Scientist: The target is a Streptococcus ATP-binding membrane protein, possibly just one domain of it.

Target sequence: MIIWLNGPFGVGKTTLANILHKRIENSYLYDPELLGDFLQHQLPQTVCPEDFQDYSVWRQITYKIVFDLAAKTDKTIIIPMTIYKKEYYQEIIQQLIKDKIPLEHYILLADKTTILERLDNRVNEDNIWAKKHLDVCLKAFESHIPGQRLNTDSLKPEEVAKEILMLSKFTVK

Starting minibinder: QSPFDRFDAILRKARRIADKFDKDDSLRVFAKLMIRFFSDEYREYRDANGEEDDDFLFDLSLAEAFAAYMEEKLEERRRRRQ

Predicted structure:
Amino acid sequence: MIIWLNGPFGVGKTTLANILHKRIENSYLYDPELLGDFLQHQLPQTVCPEDFQDYSVWRQITYKIVFDLAAKTDKTIIIPMTIYKKEYYQEIIQQLIKDKIPLEHYILLADKTTILERLDNRVNEDNIWAKKHLDVCLKAFESHIPGQRLNTDSLKPEEVAKEILMLSKFTVK
Amino acid sequence: QSPFDRFDAILRKARRIADKFDKDDSLRVFAKLMIRFFSDEYREYRDANGEEDDDFLFDLSLAEAFAAYMEEKLEERRRRRQ
């Protein structure tokens, strides 16, 4: 089974993924940025753009390796990754669902001011990308991308994890 | 050395590199997933009458780049142990 944690850049997806990985006994944390890092390391920006999701090879390989991982294990696979473009959602998340891979899709949300505060509190991080894309992400998650919405404005990361564990019917260990 | 022979050789090299990572290293799993992806592509090209088109040559060069990338990451792990 896959737990896909979606939402705007800076909403807290990675922190939540680490908490879930600690609480779910038989789980694996997959980071799709590993493939992006490799492609951007090896290819010029004229081939692999600044947003590696715009590169069709990243999307194709991501779908195939996530499918292969999910089909060959009984582990719960936790994937923290922002996917806000409808076409990219269709190519990856929707396609996994169509292929009968069990998948719980959670969209973490917060008010724009809350996300900006979270981004400004990060030490040693360049927030230009996240801030530039915040409005388009929020608009996309209002209507274009199906999934279980979770408002995080008033919740600590541990409280969000508890809600996901209850919704996904996991036993807390 | 033909491009198919190079592809087969690079897959063997990548498997040897992946096996040198610690079993709990996330890069080991990532490398094995990528090697399976490249192995599946290699078989499809072989089964399609062995054509060495632009898609095949791109996948070969990407597989060669991947093996080099993982070798670099393995060296970084080795230096941290010392």
């Amino acid at each position: 089974m896959i737990i896909w944690l979606n939402g705007p850049f800076g909403v807290g997806k990675t922190t939540l993924a680490n908490i879930l990985h600690k609480r779910i006994e038989n789980s694996y944390l997959y980071d799709p940025e590993l493939l992006g890092d490799f492609l951007q390391h090896q290819l010029p920006q004229t081939v692999c753009p600044e947003d590696f999701q715009d590169y069709s090879v990243w999307r194709q390989i991501t779908y195939k390796i996530v499918f292969d991982l999910a089909a060959k294990t009984d582990k719960t696979i936790i994937i923290p990754m922002t996917i806000y473009k409808k076409e990219y959602y269709q190519e990856i998340i929707q396609q996994l669902i169509k292929d009968k891979i069990p998948l719980e899709h959670y969209i973490l949300l917060a008010d724009k001011t809350t996300i900006l505060e979270r981004l400004d509190n990060r030490v040693n991080e360049d927030n230009i990308w996240a801030k530039k894309h915040l409005d388009v992400c929020l608009k996309a998650f209002e209507s274009h991308i199906p999934g279980q919405r979770l408002n995080t404005d008033s919740l600590k990361p541990e409280e969000v994890a508890k809600e996901i564990l209850m919704l996904s019917k996991f036993t807390v260990k | 050395q033909s491009p198919f022979d190079r592809f087969d050789a690079i897959l063997r090299k990548a498997r040897r590199i992946a096996d040198k990572f610690d079993k709990d290293d996330s890069l080991r799993v990532f490398a094995k997933l990528m090697i399976r992806f490249f192995s599946d592509e290699y078989r499809e090209y072989r089964d399609a009458n062995g054509e060495e088109d632009d898609d095949f040559l791109f996948d070969l060069s990407l597989a060669e780049a991947f093996a080099a990338y993982m070798e670099e990451k393995l060296e970084e792990r080795r230096r941290r142990r010392q």

Every structure and effect on binding here comes from a computer prediction, not a measurement.

How does a binder carrying p.Val29Ile + p.Phe37Leu + p.Phe58Asn + p.Phe66Tyr fare against the starting design?

Colleague: It is predicted to fare far worse, with no reliable placement. In the starting binder, Val29 meets target Tyr28, Phe37 meets target Ile61 and Lys64, and Phe66 meets target Phe38. Shrinking or polarizing those aromatic side chains may weaken the nonpolar interface.

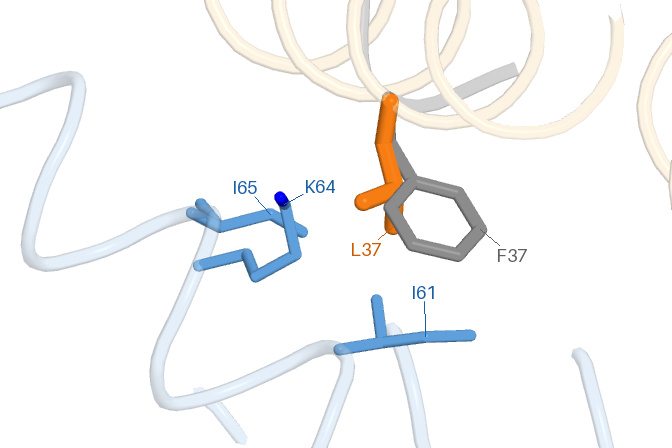
The p.Phe37Leu site near target Ile61, Lys64 and Ile65, with the old side chain gray, the new one orange and target residues blue. These views use one predicted model apiece and draw its polar contacts as dashes; the description keeps to bonds found in a majority of the models.

Scientist: What happens with p.Ser26Asp + p.Phe58Ala + p.Leu62Asp + p.Phe66Asp?

Colleague: Predicted binding deteriorates sharply, and no dependable complex emerges. Binder Leu62 and Phe66 cover target Phe38, with Leu62 also reaching target Leu39. Burying aspartates against that greasy patch is probably costly.

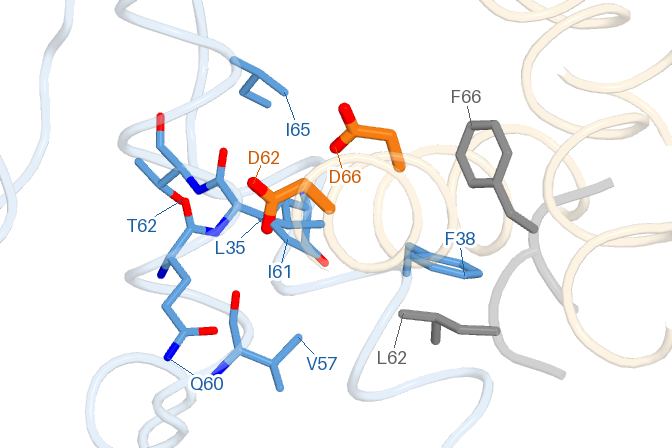
p.Leu62Asp + p.Phe66Asp overlaid on the earlier pose, near target Leu35, Phe38 and Ile61.

Scientist: Would p.Pro3Leu + p.Phe4Leu + p.Val29Asn + p.Phe37Tyr make it worse or better?

Colleague: Neither, by prediction, so the starting design remains the current lead. Binder positions 3 and 4 make no lasting target contact. Asn29 still meets target Tyr28, and Tyr37 keeps an aromatic ring against target Ile61 and Lys64.

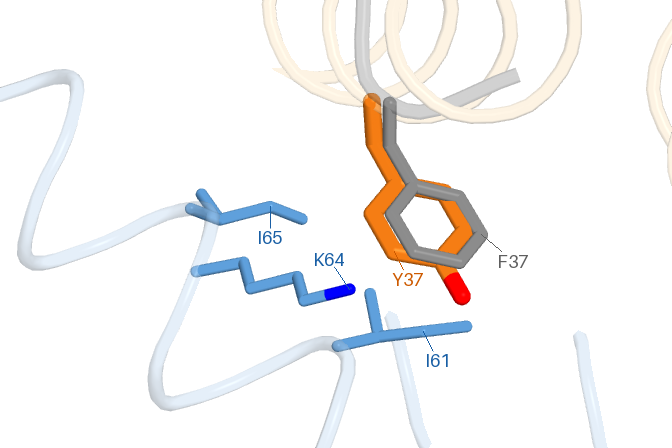
p.Phe37Tyr beside target Ile61, Lys64 and Ile65.

Scientist: Does p.Arg36Met + p.Glu41Asp + p.Phe58His + p.Ala65Val enhance affinity?

Colleague: No, predicted affinity is greatly diminished, and the binder shifts. Its uncharged Met36 cannot keep arginine's salt bridge to target Asp68. The shorter Asp41 loses target Lys64, and binder Asp40 taking over that bridge apparently doesn't compensate.

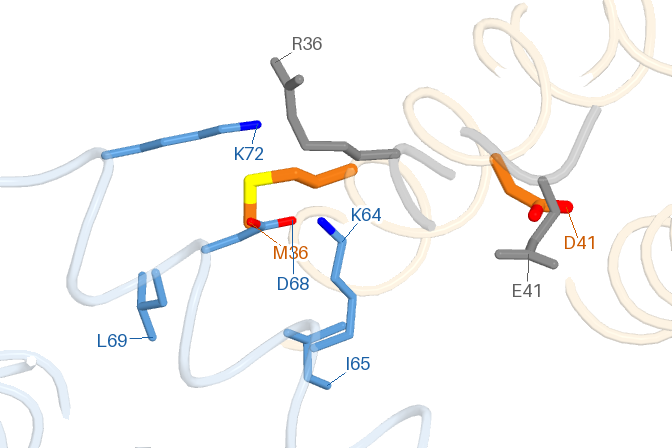
p.Arg36Met + p.Glu41Asp near target Lys64, Asp68 and Lys72.

Scientist: How does p.Ser26Glu + p.Leu33Phe + p.Leu62Phe + p.Phe66Tyr fare?

Colleague: Far worse in the model, which cannot settle on a placement. Binder Leu33 fits against target Ile65 and Leu69, and Leu62 against target Phe38 and Leu39. Rigid rings may fit those sites poorly despite being hydrophobic.

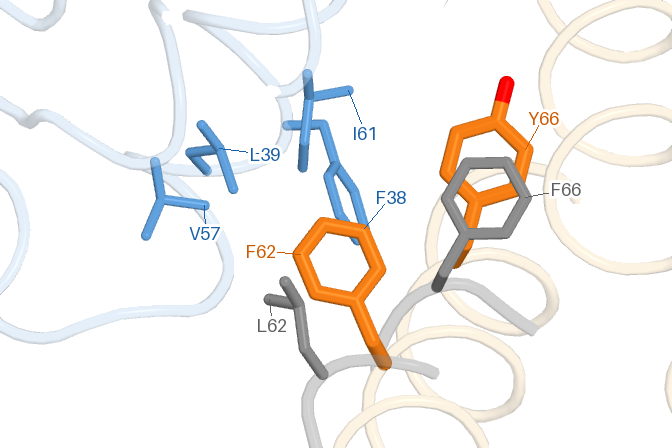
p.Leu62Phe + p.Phe66Tyr near target Phe38, Leu39 and Ile61.

Scientist: What happens with p.Leu27Val + p.Phe37Tyr + p.Ala65Gly + p.Tyr69Trp?

Colleague: Predicted binding improves, making this the current lead. Binder Trp69 keeps tyrosine's contacts with target Phe38 and His41, adds target Leu34, and hydrogen-bonds to target Asp37. Gly65 only grazes target Phe38 and Gln42, perhaps making room, while Val27 and Tyr37 keep their partners. Binder Ser61 and Leu62 also engage target Gln42, and binder Lys73 pairs with target Asp37. The broader indole ring is a plausible contributor, but no mutation is isolated.

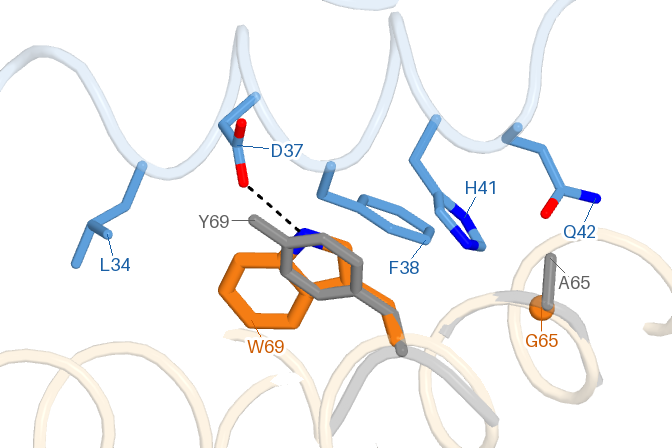
p.Tyr69Trp + p.Ala65Gly near target Leu34, Asp37, Phe38, His41 and Gln42.

Scientist: Would adding p.Ala14Ser + p.Ser26Leu + p.Val29Asn + p.Leu33Ala make that worse or better?

Colleague: Better, the prediction says, and this becomes the current lead. Binder Asn29 now hydrogen-bonds with the target strand at Tyr28 and Leu29, and binder Leu26 rests against target Leu29. Ala33 keeps target Ile65 but gives up target Leu69, while Ser14 stays off the interface. Binder Phe30 gains target Tyr30 and Phe38, and binder Asp40 pairs with target Lys72. Asn29 appeared earlier without those hydrogen bonds, so a smaller residue 33 may let it settle closer.

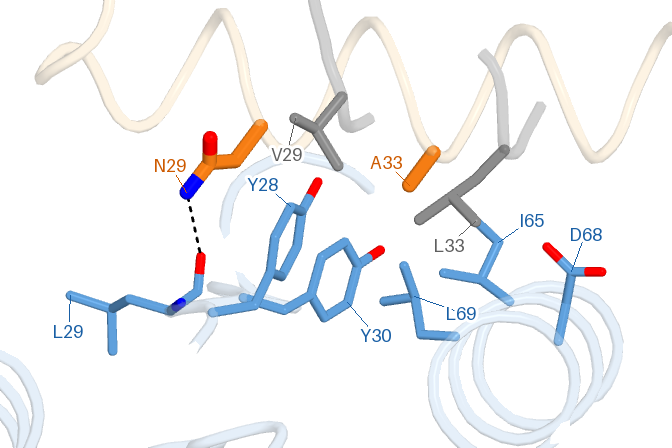
p.Leu33Ala + p.Val29Asn near target Tyr28, Leu29, Tyr30 and Ile65.

Scientist: Does p.Asn29His + p.Glu41Gln + p.Phe58Tyr + p.Phe66Tyr enhance affinity?

Colleague: No, predicted affinity drops steeply, with no trustworthy pose. Histidine may not reproduce binder Asn29's hydrogen bonds, and glutamine lacks the charge to pair with target Lys64. The tyrosines add hydroxyls where binder Phe58 and Phe66 meet nonpolar target Leu43 and Phe38.

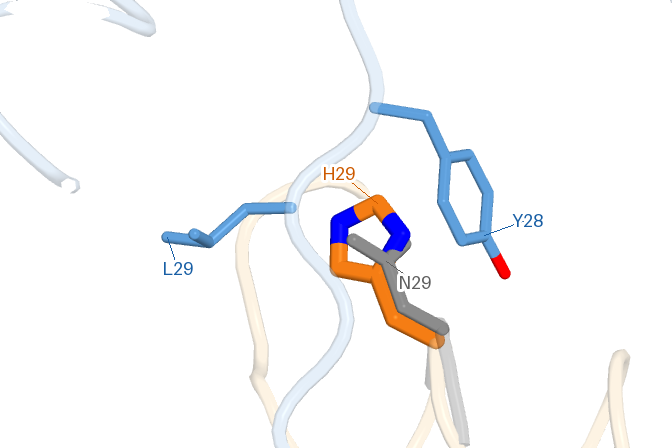
p.Asn29His overlaid on the earlier pose, beside target Tyr28 and Leu29.

Scientist: How does p.Phe58Gln + p.Ser61Asp + p.Gly65Asp + p.Phe66Ala compare with the current lead?

Colleague: It is expected to fare far worse, and its placement is uncertain. The binder gives up the rings covering target Leu43 and Phe38, and Asp65 puts charge beside that same Phe38. Both changes seem ill suited to a hydrophobic surface.

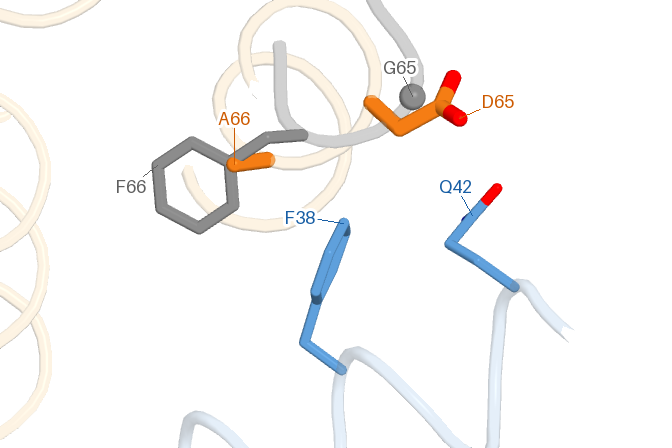
p.Gly65Asp + p.Phe66Ala near target Phe38 and Gln42.

Scientist: What happens with p.Asn29Leu + p.Phe30Met + p.Phe58Leu + p.Leu62Phe?

Colleague: Modelled binding deteriorates greatly, leaving no credible arrangement. Leucine's side chain cannot make binder Asn29's hydrogen bonds. Binder Phe30 spans target Tyr30, Leu34, Leu35 and Phe38, which flexible methionine may fill less well. Hydrophobicity alone seems insufficient.

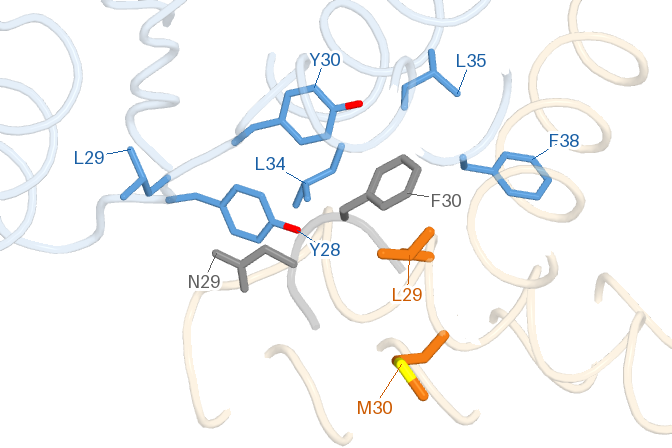
p.Phe30Met + p.Asn29Leu overlaid on the earlier pose, near target Tyr28, Tyr30, Leu34 and Phe38.

Scientist: Would p.Phe30Leu + p.Lys32Phe + p.Arg36Gly + p.Glu51Thr be worse or better?

Colleague: Much worse, by prediction, with the binder displaced. Its Leu30 retains only target Phe38, Gly36 loses target Asp68, and Glu41's bridge to target Lys64 also goes. Binder positions 32 and 51 make no lasting contact, so the changes at 30 and 36 are likelier causes.

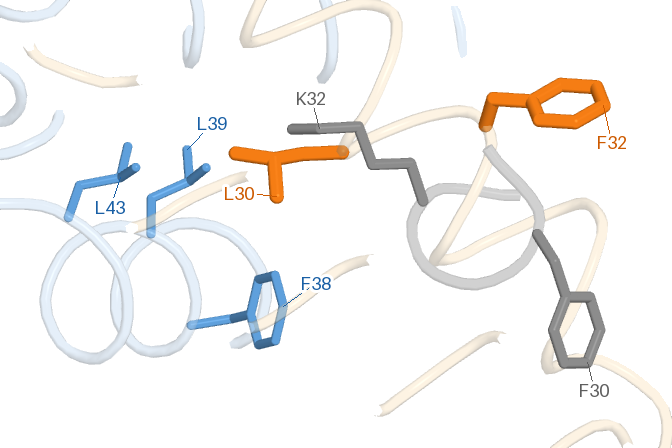
p.Phe30Leu + p.Lys32Phe near target Phe38, Leu39 and Leu43, with the old binder overlaid on the new pose.

Scientist: Does p.Phe30Trp + p.Asp40Arg + p.Phe58Gln + p.Leu62Trp enhance affinity?

Colleague: No, computed affinity is much diminished, and the docking is unreliable. Tryptophans may overfill the sites of binder Phe30 and Leu62, both touching target Phe38. Arg40 also reverses the charge that pairs with target Lys72.

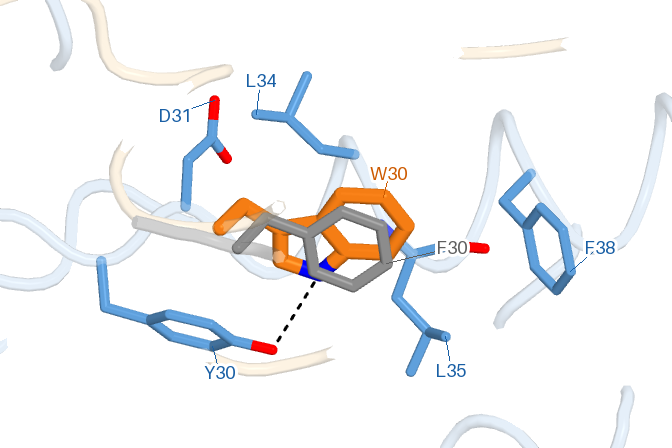
p.Phe30Trp among target Tyr30, Leu34, Leu35 and Phe38.

Scientist: How does p.Tyr37His + p.Glu41Leu + p.Phe58Tyr + p.Glu72Arg fare?

Colleague: It is predicted to fare worse. Binder His37 keeps target Ile61 and Lys64 and hydrogen-bonds to the latter. However, Leu41 loses its salt bridge to that lysine, Tyr58 leaves target Leu43, and Arg72 drops the hydrogen bond to target His41. Those losses probably outweigh the gain.

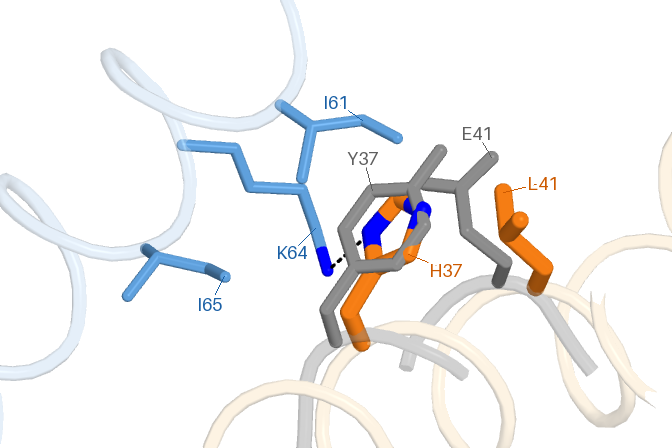
p.Tyr37His + p.Glu41Leu near target Ile61, Lys64 and Ile65.

Scientist: What happens with p.Ala33Leu + p.Tyr37Val + p.Asp40Arg + p.Phe66Leu?

Colleague: Predicted binding deteriorates. Binder Val37 trades target Ile61 for Ile65, Arg40 pairs with target Asp68 instead of Lys72, and Leu66 still meets target Phe38. Leu33 touches more of the target, yet binder Leu26 and Val27 lose their partners and Asn29 loses its backbone hydrogen bond to target Tyr28. Bulk at 33 may prop that end of the helix away.

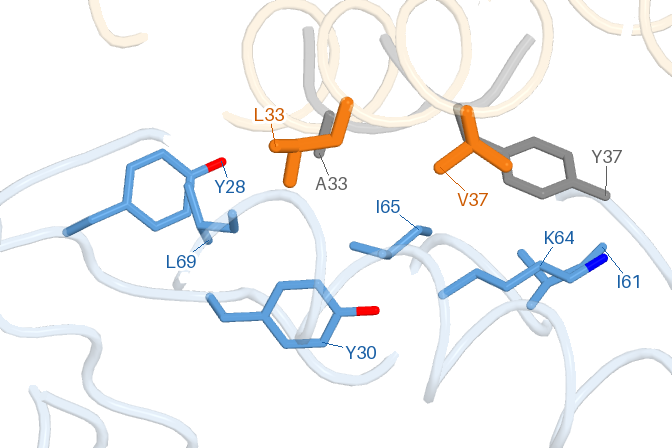
p.Ala33Leu + p.Tyr37Val near target Tyr28, Tyr30, Lys64 and Ile65.

Scientist: Would p.Leu26Val + p.Asn29Met + p.Glu41Tyr + p.Trp69Ile be worse or better?

Colleague: Far worse in the model, with no convincing complex. The binder loses the amide facing the target strand, the charge facing target Lys64, and the ring against target Phe38 and His41. Any of these could matter.

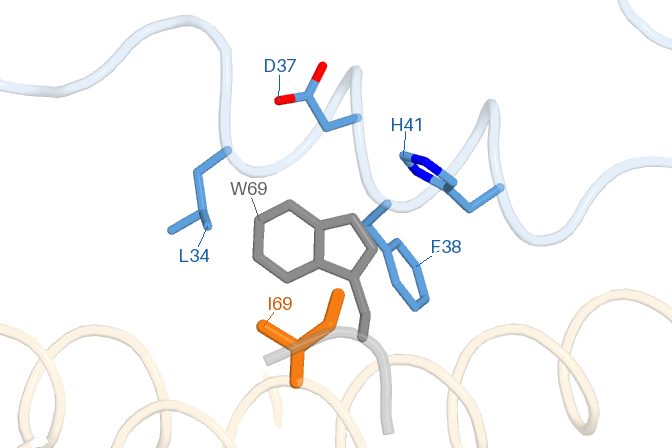
p.Trp69Ile near target Leu34, Asp37, Phe38 and His41.

Scientist: Does p.Val27Ala + p.Arg36Trp + p.Tyr37His + p.Asp40Lys enhance affinity?

Colleague: No, predicted affinity falls a long way. Binder Ala27 hardly reaches target Leu34, His37 loses target Lys64, and Trp36 touches target Asp68 without a salt bridge. Lys40 takes over that bridge but sits near target Lys72, where repulsion is likely.

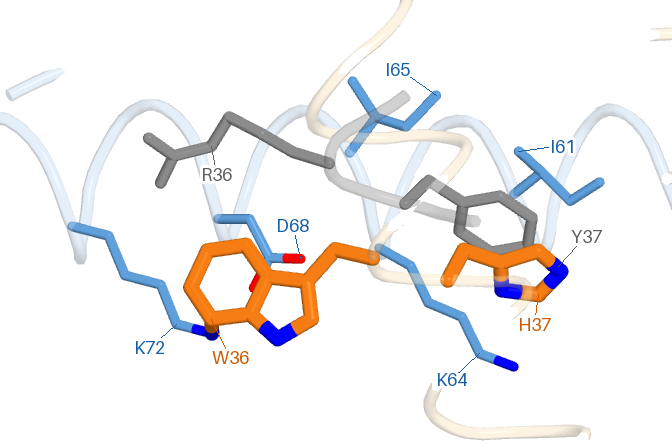
p.Tyr37His + p.Arg36Trp near target Ile61, Lys64, Asp68 and Lys72.

Scientist: How does p.Met34Ile + p.Asp40Glu + p.Phe58Arg + p.Phe66Ile fare?

Colleague: Far worse by prediction, and the binder moves. Its Ile34 loses methionine's contacts with target Leu35 and Ile61, which Ile66 now touches instead. Glu40 loses target Lys72, and Arg58 leaves target Leu43. Branched isoleucine may lack methionine's reach, though the shift obscures the cause.

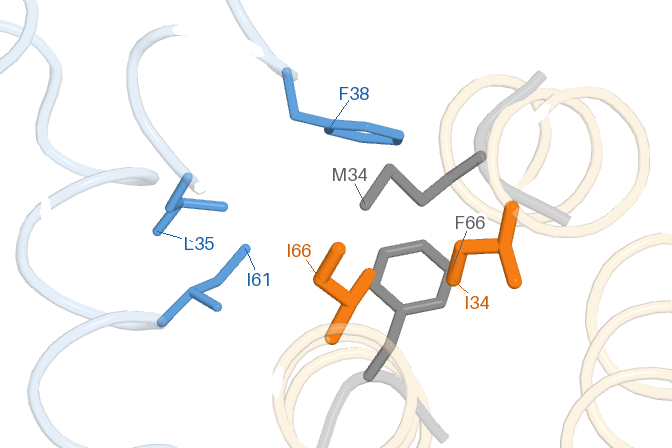
p.Met34Ile + p.Phe66Ile near target Leu35, Phe38 and Ile61, with the old binder overlaid on the new pose.

Scientist: What happens with p.Asn29Leu + p.Phe30Asn + p.Ser61His + p.Trp69Asn?

Colleague: Expected binding deteriorates severely, and no pose is dependable. Small polar side chains replace binder Phe30 and Trp69, probably uncovering target Phe38, while Leu29 removes the amide facing the target strand.

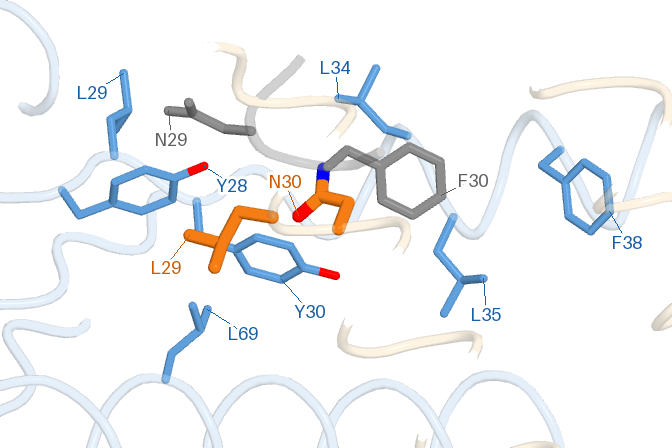
p.Phe30Asn + p.Asn29Leu near target Tyr28, Tyr30, Leu34 and Phe38.

Scientist: Which candidate is best overall?

Colleague: The one carrying p.Ala14Ser + p.Ser26Leu + p.Leu27Val + p.Val29Asn + p.Leu33Ala + p.Phe37Tyr + p.Ala65Gly + p.Tyr69Trp. It is predicted to bind far better than the starting design, with a confidently modelled interface.

Its sequence: QSPFDRFDAILRKSRRIADKFDKDDLVRNFAKAMIRYFSDEYREYRDANGEEDDDFLFDLSLAEGFAAWMEEKLEERRRRRQ

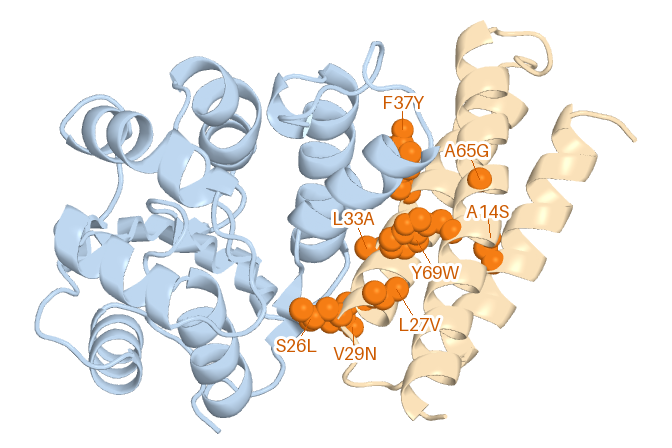
The final complex, with the target pale blue, the binder pale orange and side chains that differ from the start as orange spheres.

Scientist: So what does this target want from a binder?

Colleague: The predictions favor a fitted hydrophobic core, with binder Phe30, Leu62, Phe66 and Trp69 around target Phe38. Binder Met34 covers target Leu35 and Ile61, Phe58 covers target Leu43, and an aromatic ring at 37 lies against target Ile61 and Lys64. They also favor small residues at binder positions 33 and 65, nonpolar ones at 26 and 27, and Asn29 hydrogen-bonding to the target strand.

Around that core, binder Arg36, Asp40 and Glu41 complement target Asp68, Lys72 and Lys64 respectively, and binder Glu72 hydrogen-bonds to target His41. The predictions argue against putting polar groups in the core, resizing binder residues 30 or 62, and removing or reversing those charges. Since the mutations come in groups, each single-position preference remains an inference.